Mutating a minibinder against a Nitrospinota sulfatase-modifying factor-like protein

The target is a sulfatase-modifying factor enzyme-like domain-containing protein from Nitrospinota.

Target sequence: MVLIPGGTLEWVASGTPRHSILPAFYIDKYEVTQRDYLAVMGNNPAFFKGPNRPVEKVSWYLASTYCSRRGKRLPSEEEWEYSVQAGRATRFYWGNVWDGDYAWGKSNADKQTHPVGKKKPNAMGLYDLSGNVGEWTASDHELGGKAIRGGSWRNGTAGLETRHRIMDDPRRRFHYVGFRCALSAQ

Starting binder: SRRRREVYRYFRLIEYAYDTGRISSEEYRFFLRLLEAQLNGIDSSSLSSAKLIEAFGLDDDDVREVEQ

This is the structural model for those sequences.
Amino acid sequence: MVLIPGGTLEWVASGTPRHSILPAFYIDKYEVTQRDYLAVMGNNPAFFKGPNRPVEKVSWYLASTYCSRRGKRLPSEEEWEYSVQAGRATRFYWGNVWDGDYAWGKSNADKQTHPVGKKKPNAMGLYDLSGNVGEWTASDHELGGKAIRGGSWRNGTAGLETRHRIMDDPRRRFHYVGFRCALSAQ
Amino acid sequence: SRRRREVYRYFRLIEYAYDTGRISSEEYRFFLRLLEAQLNGIDSSSLSSAKLIEAFGLDDDDVREVEQ
Repeated sequence: MVLIPGGTLEWVASGTPRHSILPAFYIDKYEVTQRDYLAVMGNNPAFFKGPNRPVEKVSWYLASTYCSRRGKRLPSEEEWEYSVQAGRATRFYWGNVWDGDYAWGKSNADKQTHPVGKKKPNAMGLYDLSGNVGEWTASDHELGGKAIRGGSWRNGTAGLETRHRIMDDPRRRFHYVGFRCALSAQ
Repeated sequence: SRRRREVYRYFRLIEYAYDTGRISSEEYRFFLRLLEAQLNGIDSSSLSSAKLIEAFGLDDDDVREVEQ
């Protein structure tokens, strides 16, 4: 995990500016892998098999249970965005122009997931925050369901922007949605 | 629950249209406001999957992709 210092996040939810104060927290360096998921949960639900690929086809409830069994939790949407931005206000966490060296998206993923940590990280040393799989968060979305962040292998550049937010039914299991865990510092 | 399932489906169609460049950022926000108004029962044009599919110019392959 990576320690993220506390601070203030300025962000936008459905066009509404938000101001959030965050205590320090830890967040996973990688999306949860199929190997790690199997070791904790006893099965591998993923559509795209590979021990170092992210687990996907997990509900929000299964993702939450995995993190809890590791003594962790799902990150809030605020924690996720604060970790990704790493002090930048750019379109993508690496800048304002699409760069396939940082993310697995529609143009370079060949319609599948890939092993975690193969693209360039953000300034905090976190991998695959954009692309590969979208990531369940602990947060409710204003339109219902749970917020999903980061986009996936199936997304174009619009869906891979740092601030882009989607939501879905927490019971659904998509082959393009996985997760990572977070932990409150102290 | 039927209303929530409809909201999820409509959101996926709007999201797909935005992600594939069929609608602008401004149009995306407009459709999300329509969806929110429909959810709250305040004021809405009747949203339906058929109307959104037609409005966004989605073919059968697009719809299949959204429904995965």

None of these binders has been made or tested, so all structures and binding effects are predictions.

The first candidate is R2->K/E15->V/V66->A/Q68->S, and its predicted affinity falls sharply from that of the parent, the best design so far. No reliable bound structure emerges. In the parent, E15 on the binder's first helix hydrogen-bonds to target H164 and packs against H164 and I166 (residues numbered above 100 are always the target's). Valine cannot make that side-chain bond, a plausible cause, since R2 has no lasting contact and V66 and Q68 only graze the target.

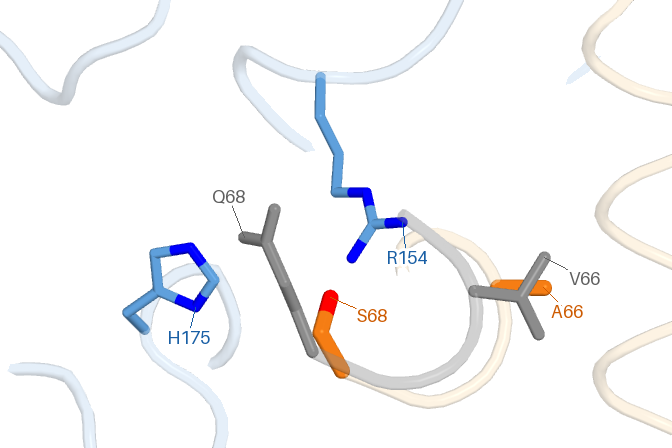
Q68->S and V66->A near target R154 and H175, with old side chains in gray, new ones in orange and target residues in blue. Here and below, any dashes link polar atoms that lie close in one sampled model; the text counts only contacts that most of the models share.

Following D19->E/E36->H/E65->L, the complex is predicted to be much less stable, and its geometry is uncertain. D19, on helix 1, hydrogen-bonds to N155 and the backbones of G156 and G159, an arrangement that the longer glutamate may overshoot. But leucine also cannot form the salt bridge from E65, on helix 4, to R154, and histidine replaces the side chain of E36, on helix 2, that rests against L143. Any of these could contribute.

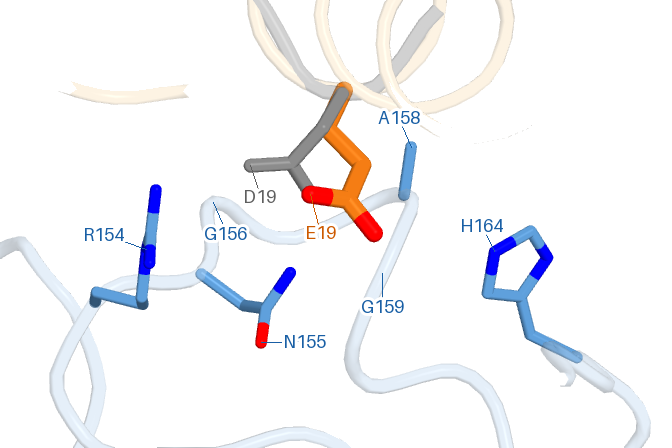
D19->E, laid onto the parent's pose, near target R154, N155, G156, A158, G159 and H164.

Relative to the parent, V7->F/F11->I/R12->Y greatly weakens the predicted association. All three sit on helix 1, where V7 brushes L143 and M167, F11 lies against L143, I166 and M167, and R12 forms a salt bridge with D168. Tyrosine gives up that charge pairing, while the other mutations reshape the hydrophobic face. Without a trustworthy model of this complex, their effects cannot be separated.

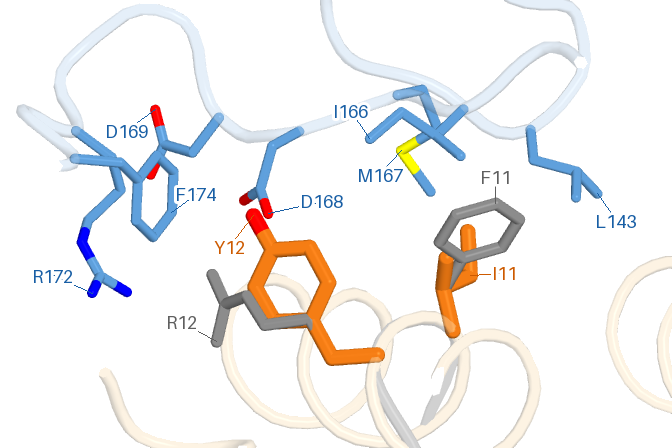
F11->I and R12->Y, laid onto the parent's pose, near target L143, I166, M167, D168 and R172.

For Y8->W/R12->P/Y18->F/E36->V, the prediction is strongly affinity-reducing, again with no dependable binding mode. On helix 1, Y8 hydrogen-bonds to the G145 backbone and lies across G145, M167, D168 and D169, while Y18 packs on A158 and H164. These aromatics are altered along with E36 beside L143. Proline at 12 is a particular suspect, because it removes the charge facing D168 and tends to break a helix.

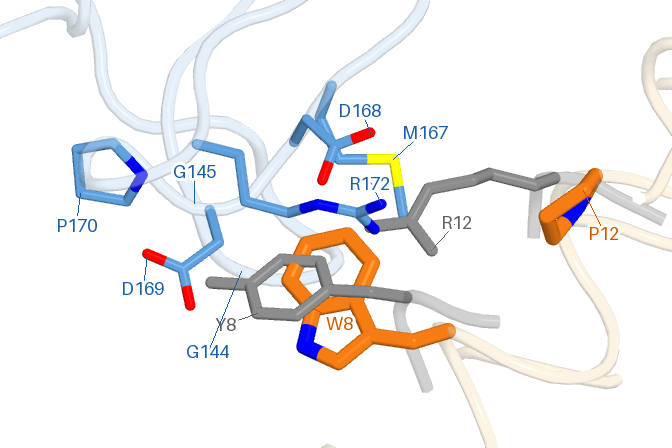
Y8->W and R12->P near target G145, M167, D168, D169 and R172.

As for E15->V/L39->Y/Q68->S, the binder is expected to bind far worse, and it cannot be placed with any certainty. L39, on helix 2, packs on L143, where tyrosine may be too bulky. This candidate also shares E15->V and Q68->S with the first. Of those two positions, 15 has the more substantial contacts, so suspicion falls again on losing the bond to H164.

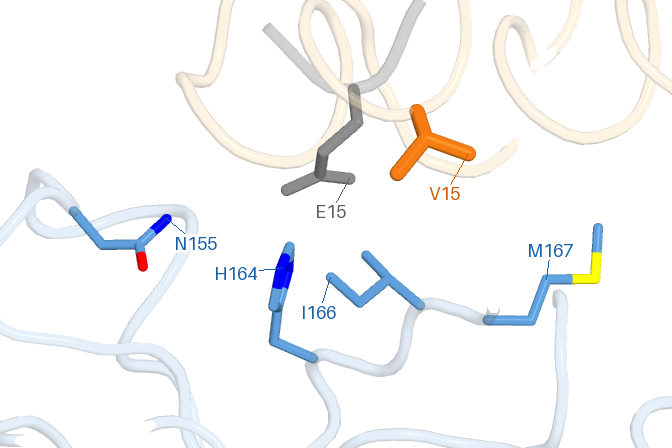
E15->V near target N155, H164, I166 and M167.

It seems that F11->H/S46->P/Q68->E, placed in the parent, is favorable to predicted binding. H11 gives up phenylalanine's packing on L143 and I166 but stays against M167 and hydrogen-bonds to its backbone. A polar ring can satisfy an exposed backbone group on this target strand, which may explain the gain. Loop position 46 has no lasting contact before or after, and the terminal residue 68 shifts its light touch from R172, F174 and H175 to F174, H175 and Y176. All three mutations pass into the new parent.

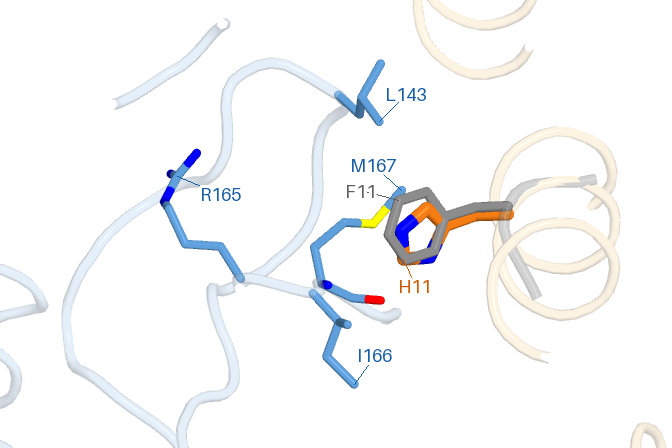
F11->H near target L143, R165, I166 and M167.

The L39->F/E65->D variant's predicted affinity drops steeply. F39 loses the contact that leucine makes with L143, so a larger hydrophobic group buys no extra packing here. D65 keeps the negative charge but only skims R154, losing both the salt bridge and the hydrogen bond made by the binder's backbone. Two separate parts of the interface loosen together, and the parent is kept.

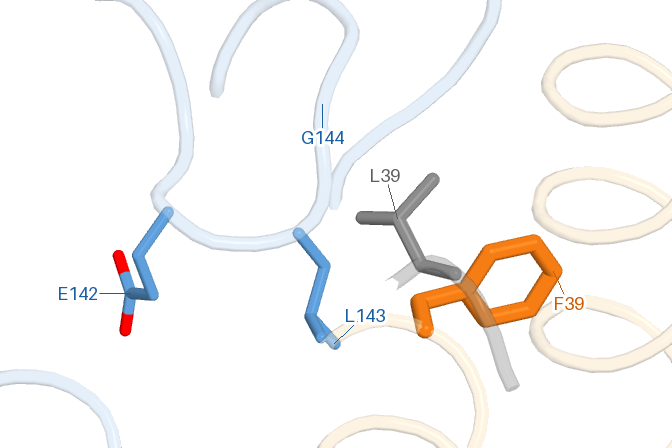
L39->F near target E142, L143 and G144.

Following Y8->H/E65->W, the modelled complex is far less stable. H8 still packs on M167 and D169 but leaves G145 and D168, and its hydrogen bond goes to the L143 backbone instead of G145. W65 loses the salt bridge, though it keeps the backbone bond to R154 and packs on W153 and R154. Binder D19 also gains packing on G156. These additions apparently fail to offset the smaller ring at 8, the lost charge at 65, or both.

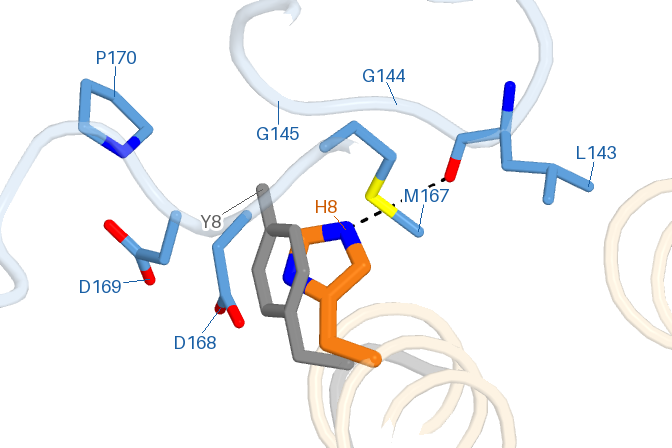
Y8->H near target L143, G145, M167, D168 and D169.

Relative to the parent, R4->M/E36->L strengthens the computed association. Near the start of helix 1, M4 settles against G144, which arginine hardly reaches. L36 packs on L143 as glutamate does, but offers a nonpolar partner to a nonpolar residue and removes a negative charge near target E142. Both changes plausibly suit this loop, though neither is tried alone. The pair is carried forward.

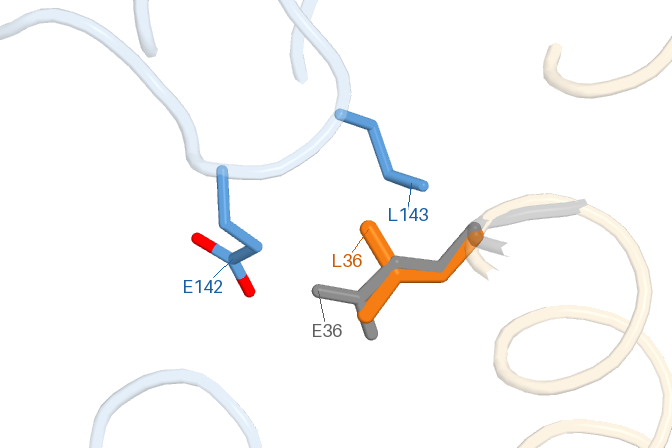
E36->L near target E142 and L143.

For Y28->N/E65->T, the prediction is roughly affinity-neutral. N28, on helix 2, loses tyrosine's packing on H164, which suggests that this contact is dispensable. In the current parent, E65 holds R154 only through a backbone hydrogen bond, and threonine preserves it. The negative charge therefore looks optional here, unless the two mutations offset each other. The parent stays.

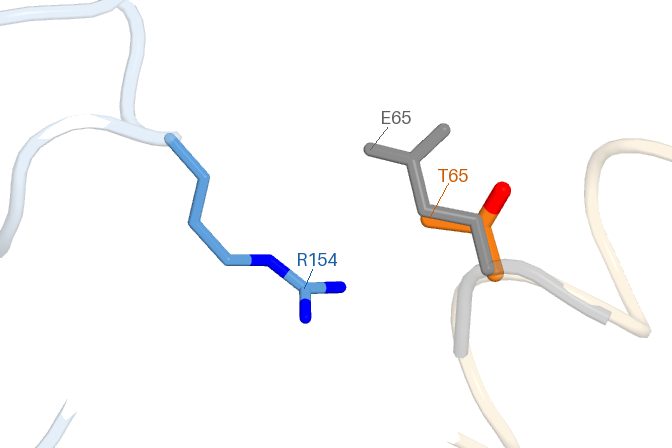
E65->T near target R154.

As for Y8->K/D19->E/Y28->H/L35->T, the binder is predicted to bind much worse, with no credible placement on the target. Lysine removes the ring spanning G145 and M167 to D169, and glutamate again lengthens the side chain that bonds to N155, G156 and G159. Threonine shortens L35, which packs on L143 from helix 2. Because the previous candidate tolerates losing Y28's contact with H164, the other mutations are likelier causes.

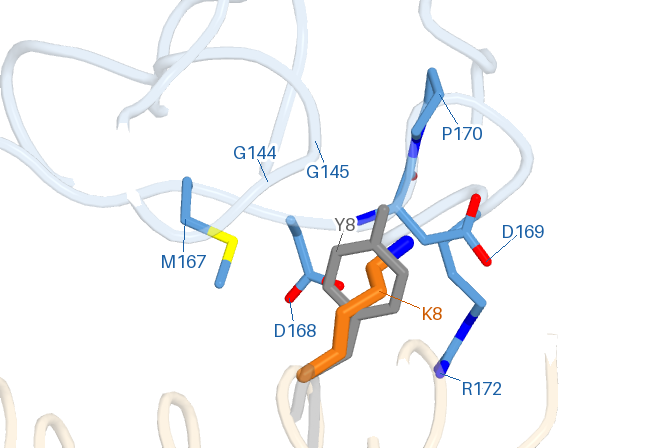
Y8->K, laid onto the parent's pose, near target G145, M167, D168 and D169.

In the parent, R5->E/L39->K/I42->Q/V66->A appears favorable to modelled binding. K39 keeps the packing on L143 and adds a hydrogen bond to the E142 backbone, a dual role suited to lysine's hydrocarbon stem and charged tip. Binder E67 also gains a backbone hydrogen bond to R172. Loop position 42 stays clear of the target, and A66 grazes R154 as valine does. E5, where arginine has no lasting contact, approaches the like-charged D169, so it may be merely tolerated. All four mutations enter the parent.

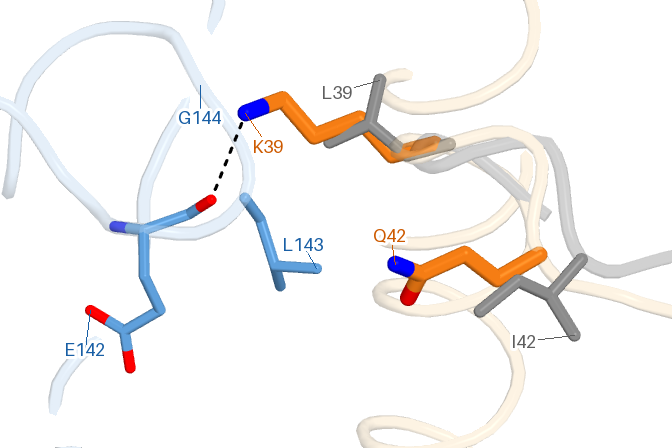
L39->K and I42->Q, with target E142, L143 and G144.

The H11->F/A66->G variant's expected affinity decreases. Phenylalanine regains L143 and packs on I166 and M167, as histidine does in this parent, but cannot bond to the M167 backbone. This supports a preference for histidine, although G66 complicates the comparison: it loses its slight contact with R154 and may loosen helix 4. The bond from E67 to R172 disappears too, while binder E15 gains packing on H164.

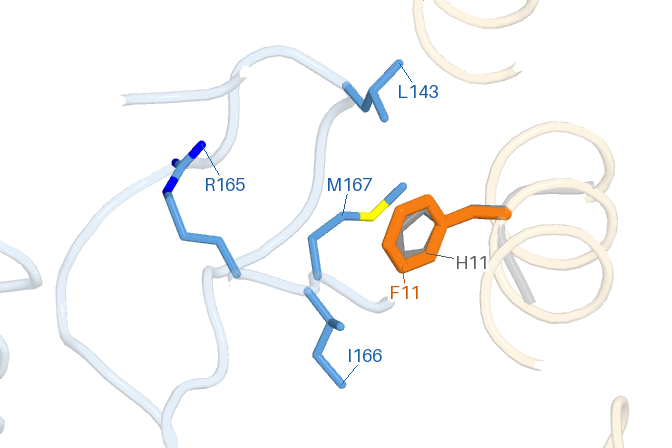
H11->F near target L143, R165, I166 and M167.

Following V7->P/E15->D, the complex is computed to be much less stable. D15 still hydrogen-bonds to H164 but no longer packs on I166, so glutamate's length may matter as well as its charge. P7 brushes L143 and M167 just as valine does, yet proline could distort helix 1. That would fit the wider losses, as binder M4, K39 and E67 give up their respective contacts with G144, E142 and R172.

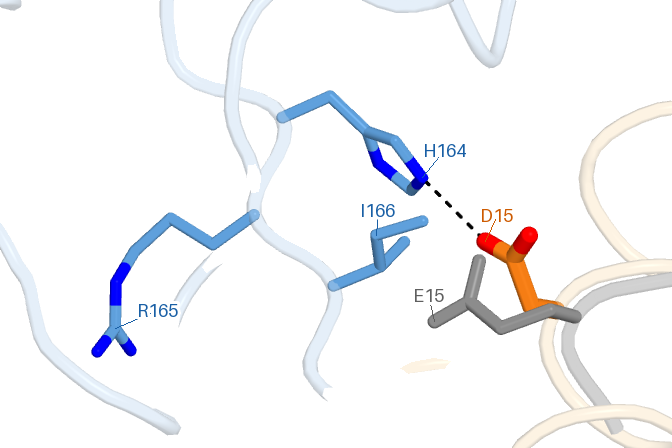
E15->D near target H164, R165 and I166.

Relative to the parent, Y8->W/R12->D greatly weakens the modelled association. D12 turns the salt bridge with D168 into a meeting of negative charges, probably a greater cost than R12's own closeness to the positive R172. Y8 in this parent contributes packing without a hydrogen bond, and W8 retains M167, D168 and D169 but loses G145. The bond from binder H11 to the M167 backbone is also lost.

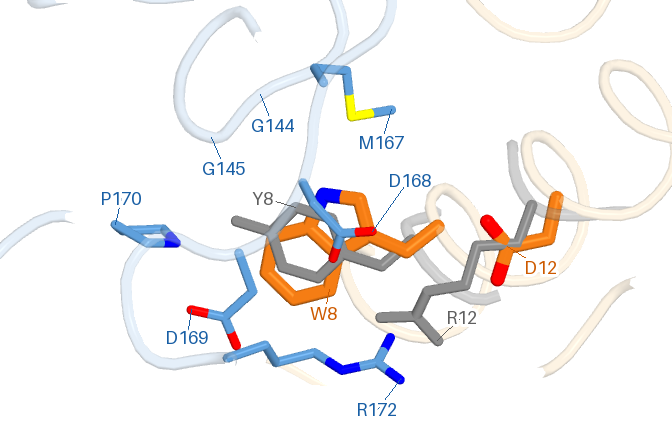
Y8->W and R12->D near target G145, M167, D168, D169 and R172.

For E5->R/Y8->M, the prediction is strongly affinity-reducing. Restoring arginine at 5 exchanges one like-charge neighbor, D169, for another, R171. M8 packs on G144, M167 and D168 but leaves G145 and D169, and the bonds from H11 to M167 and from E67 to R172 vanish. A flexible chain may be a poor substitute for a ring that helps seat helix 1.

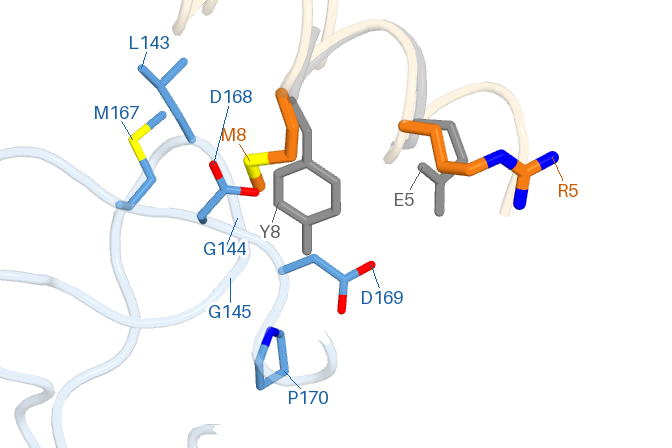
Y8->M and E5->R near target G144, G145, M167, D168 and D169.

The best design overall is the twelfth candidate, which carries R4->M/R5->E/F11->H/E36->L/L39->K/I42->Q/S46->P/V66->A/Q68->E. It is predicted to bind far better than the starting binder, with a confidently modelled interface.

Final binder: SRRMEEVYRYHRLIEYAYDTGRISSEEYRFFLRLLLAQKNGQDSSPLSSAKLIEAFGLDDDDVREAEE

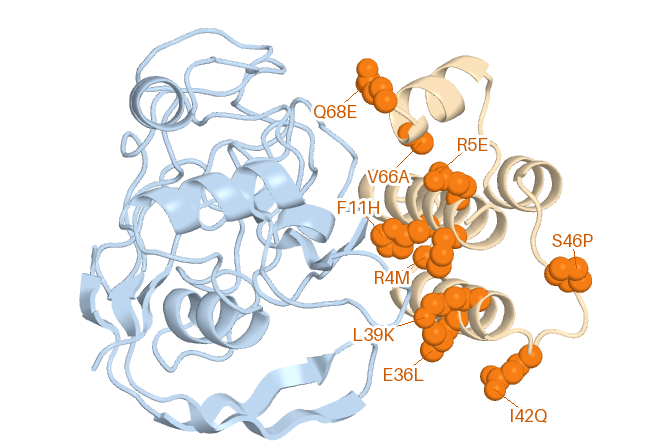
The whole final complex, with the target in pale blue, the binder in pale orange and side chains that differ from the start as orange spheres.

The predictions favor a binder whose first helix carries most of the interface. They favor tyrosine at 8 across G145 and M167 to D169, histidine at 11 to bond with the M167 backbone, and a positive charge at 12 opposite D168. Further along, glutamate at 15 reaches both H164 and I166, and the short aspartate at 19 fits N155, G156 and G159. Y18 packs on A158 and H164, though its importance is little explored.

Around L143 and G144, the predictions favor aliphatic side chains, namely M4, L35 and L36, with K39 adding a bond to the E142 backbone. The binder's C-terminal end works largely through its backbone, with E65, E67 and E68 bonding to R154, R172 and Y176. Position 65 accepts threonine, and Y28 seems replaceable.

The changes to avoid, by these predictions, are proline in helix 1, replacement of Y8 or R12, a shorter side chain at 15, a longer one at 19 and aromatics at 39. Since every candidate combines mutations, each of these preferences is an inference.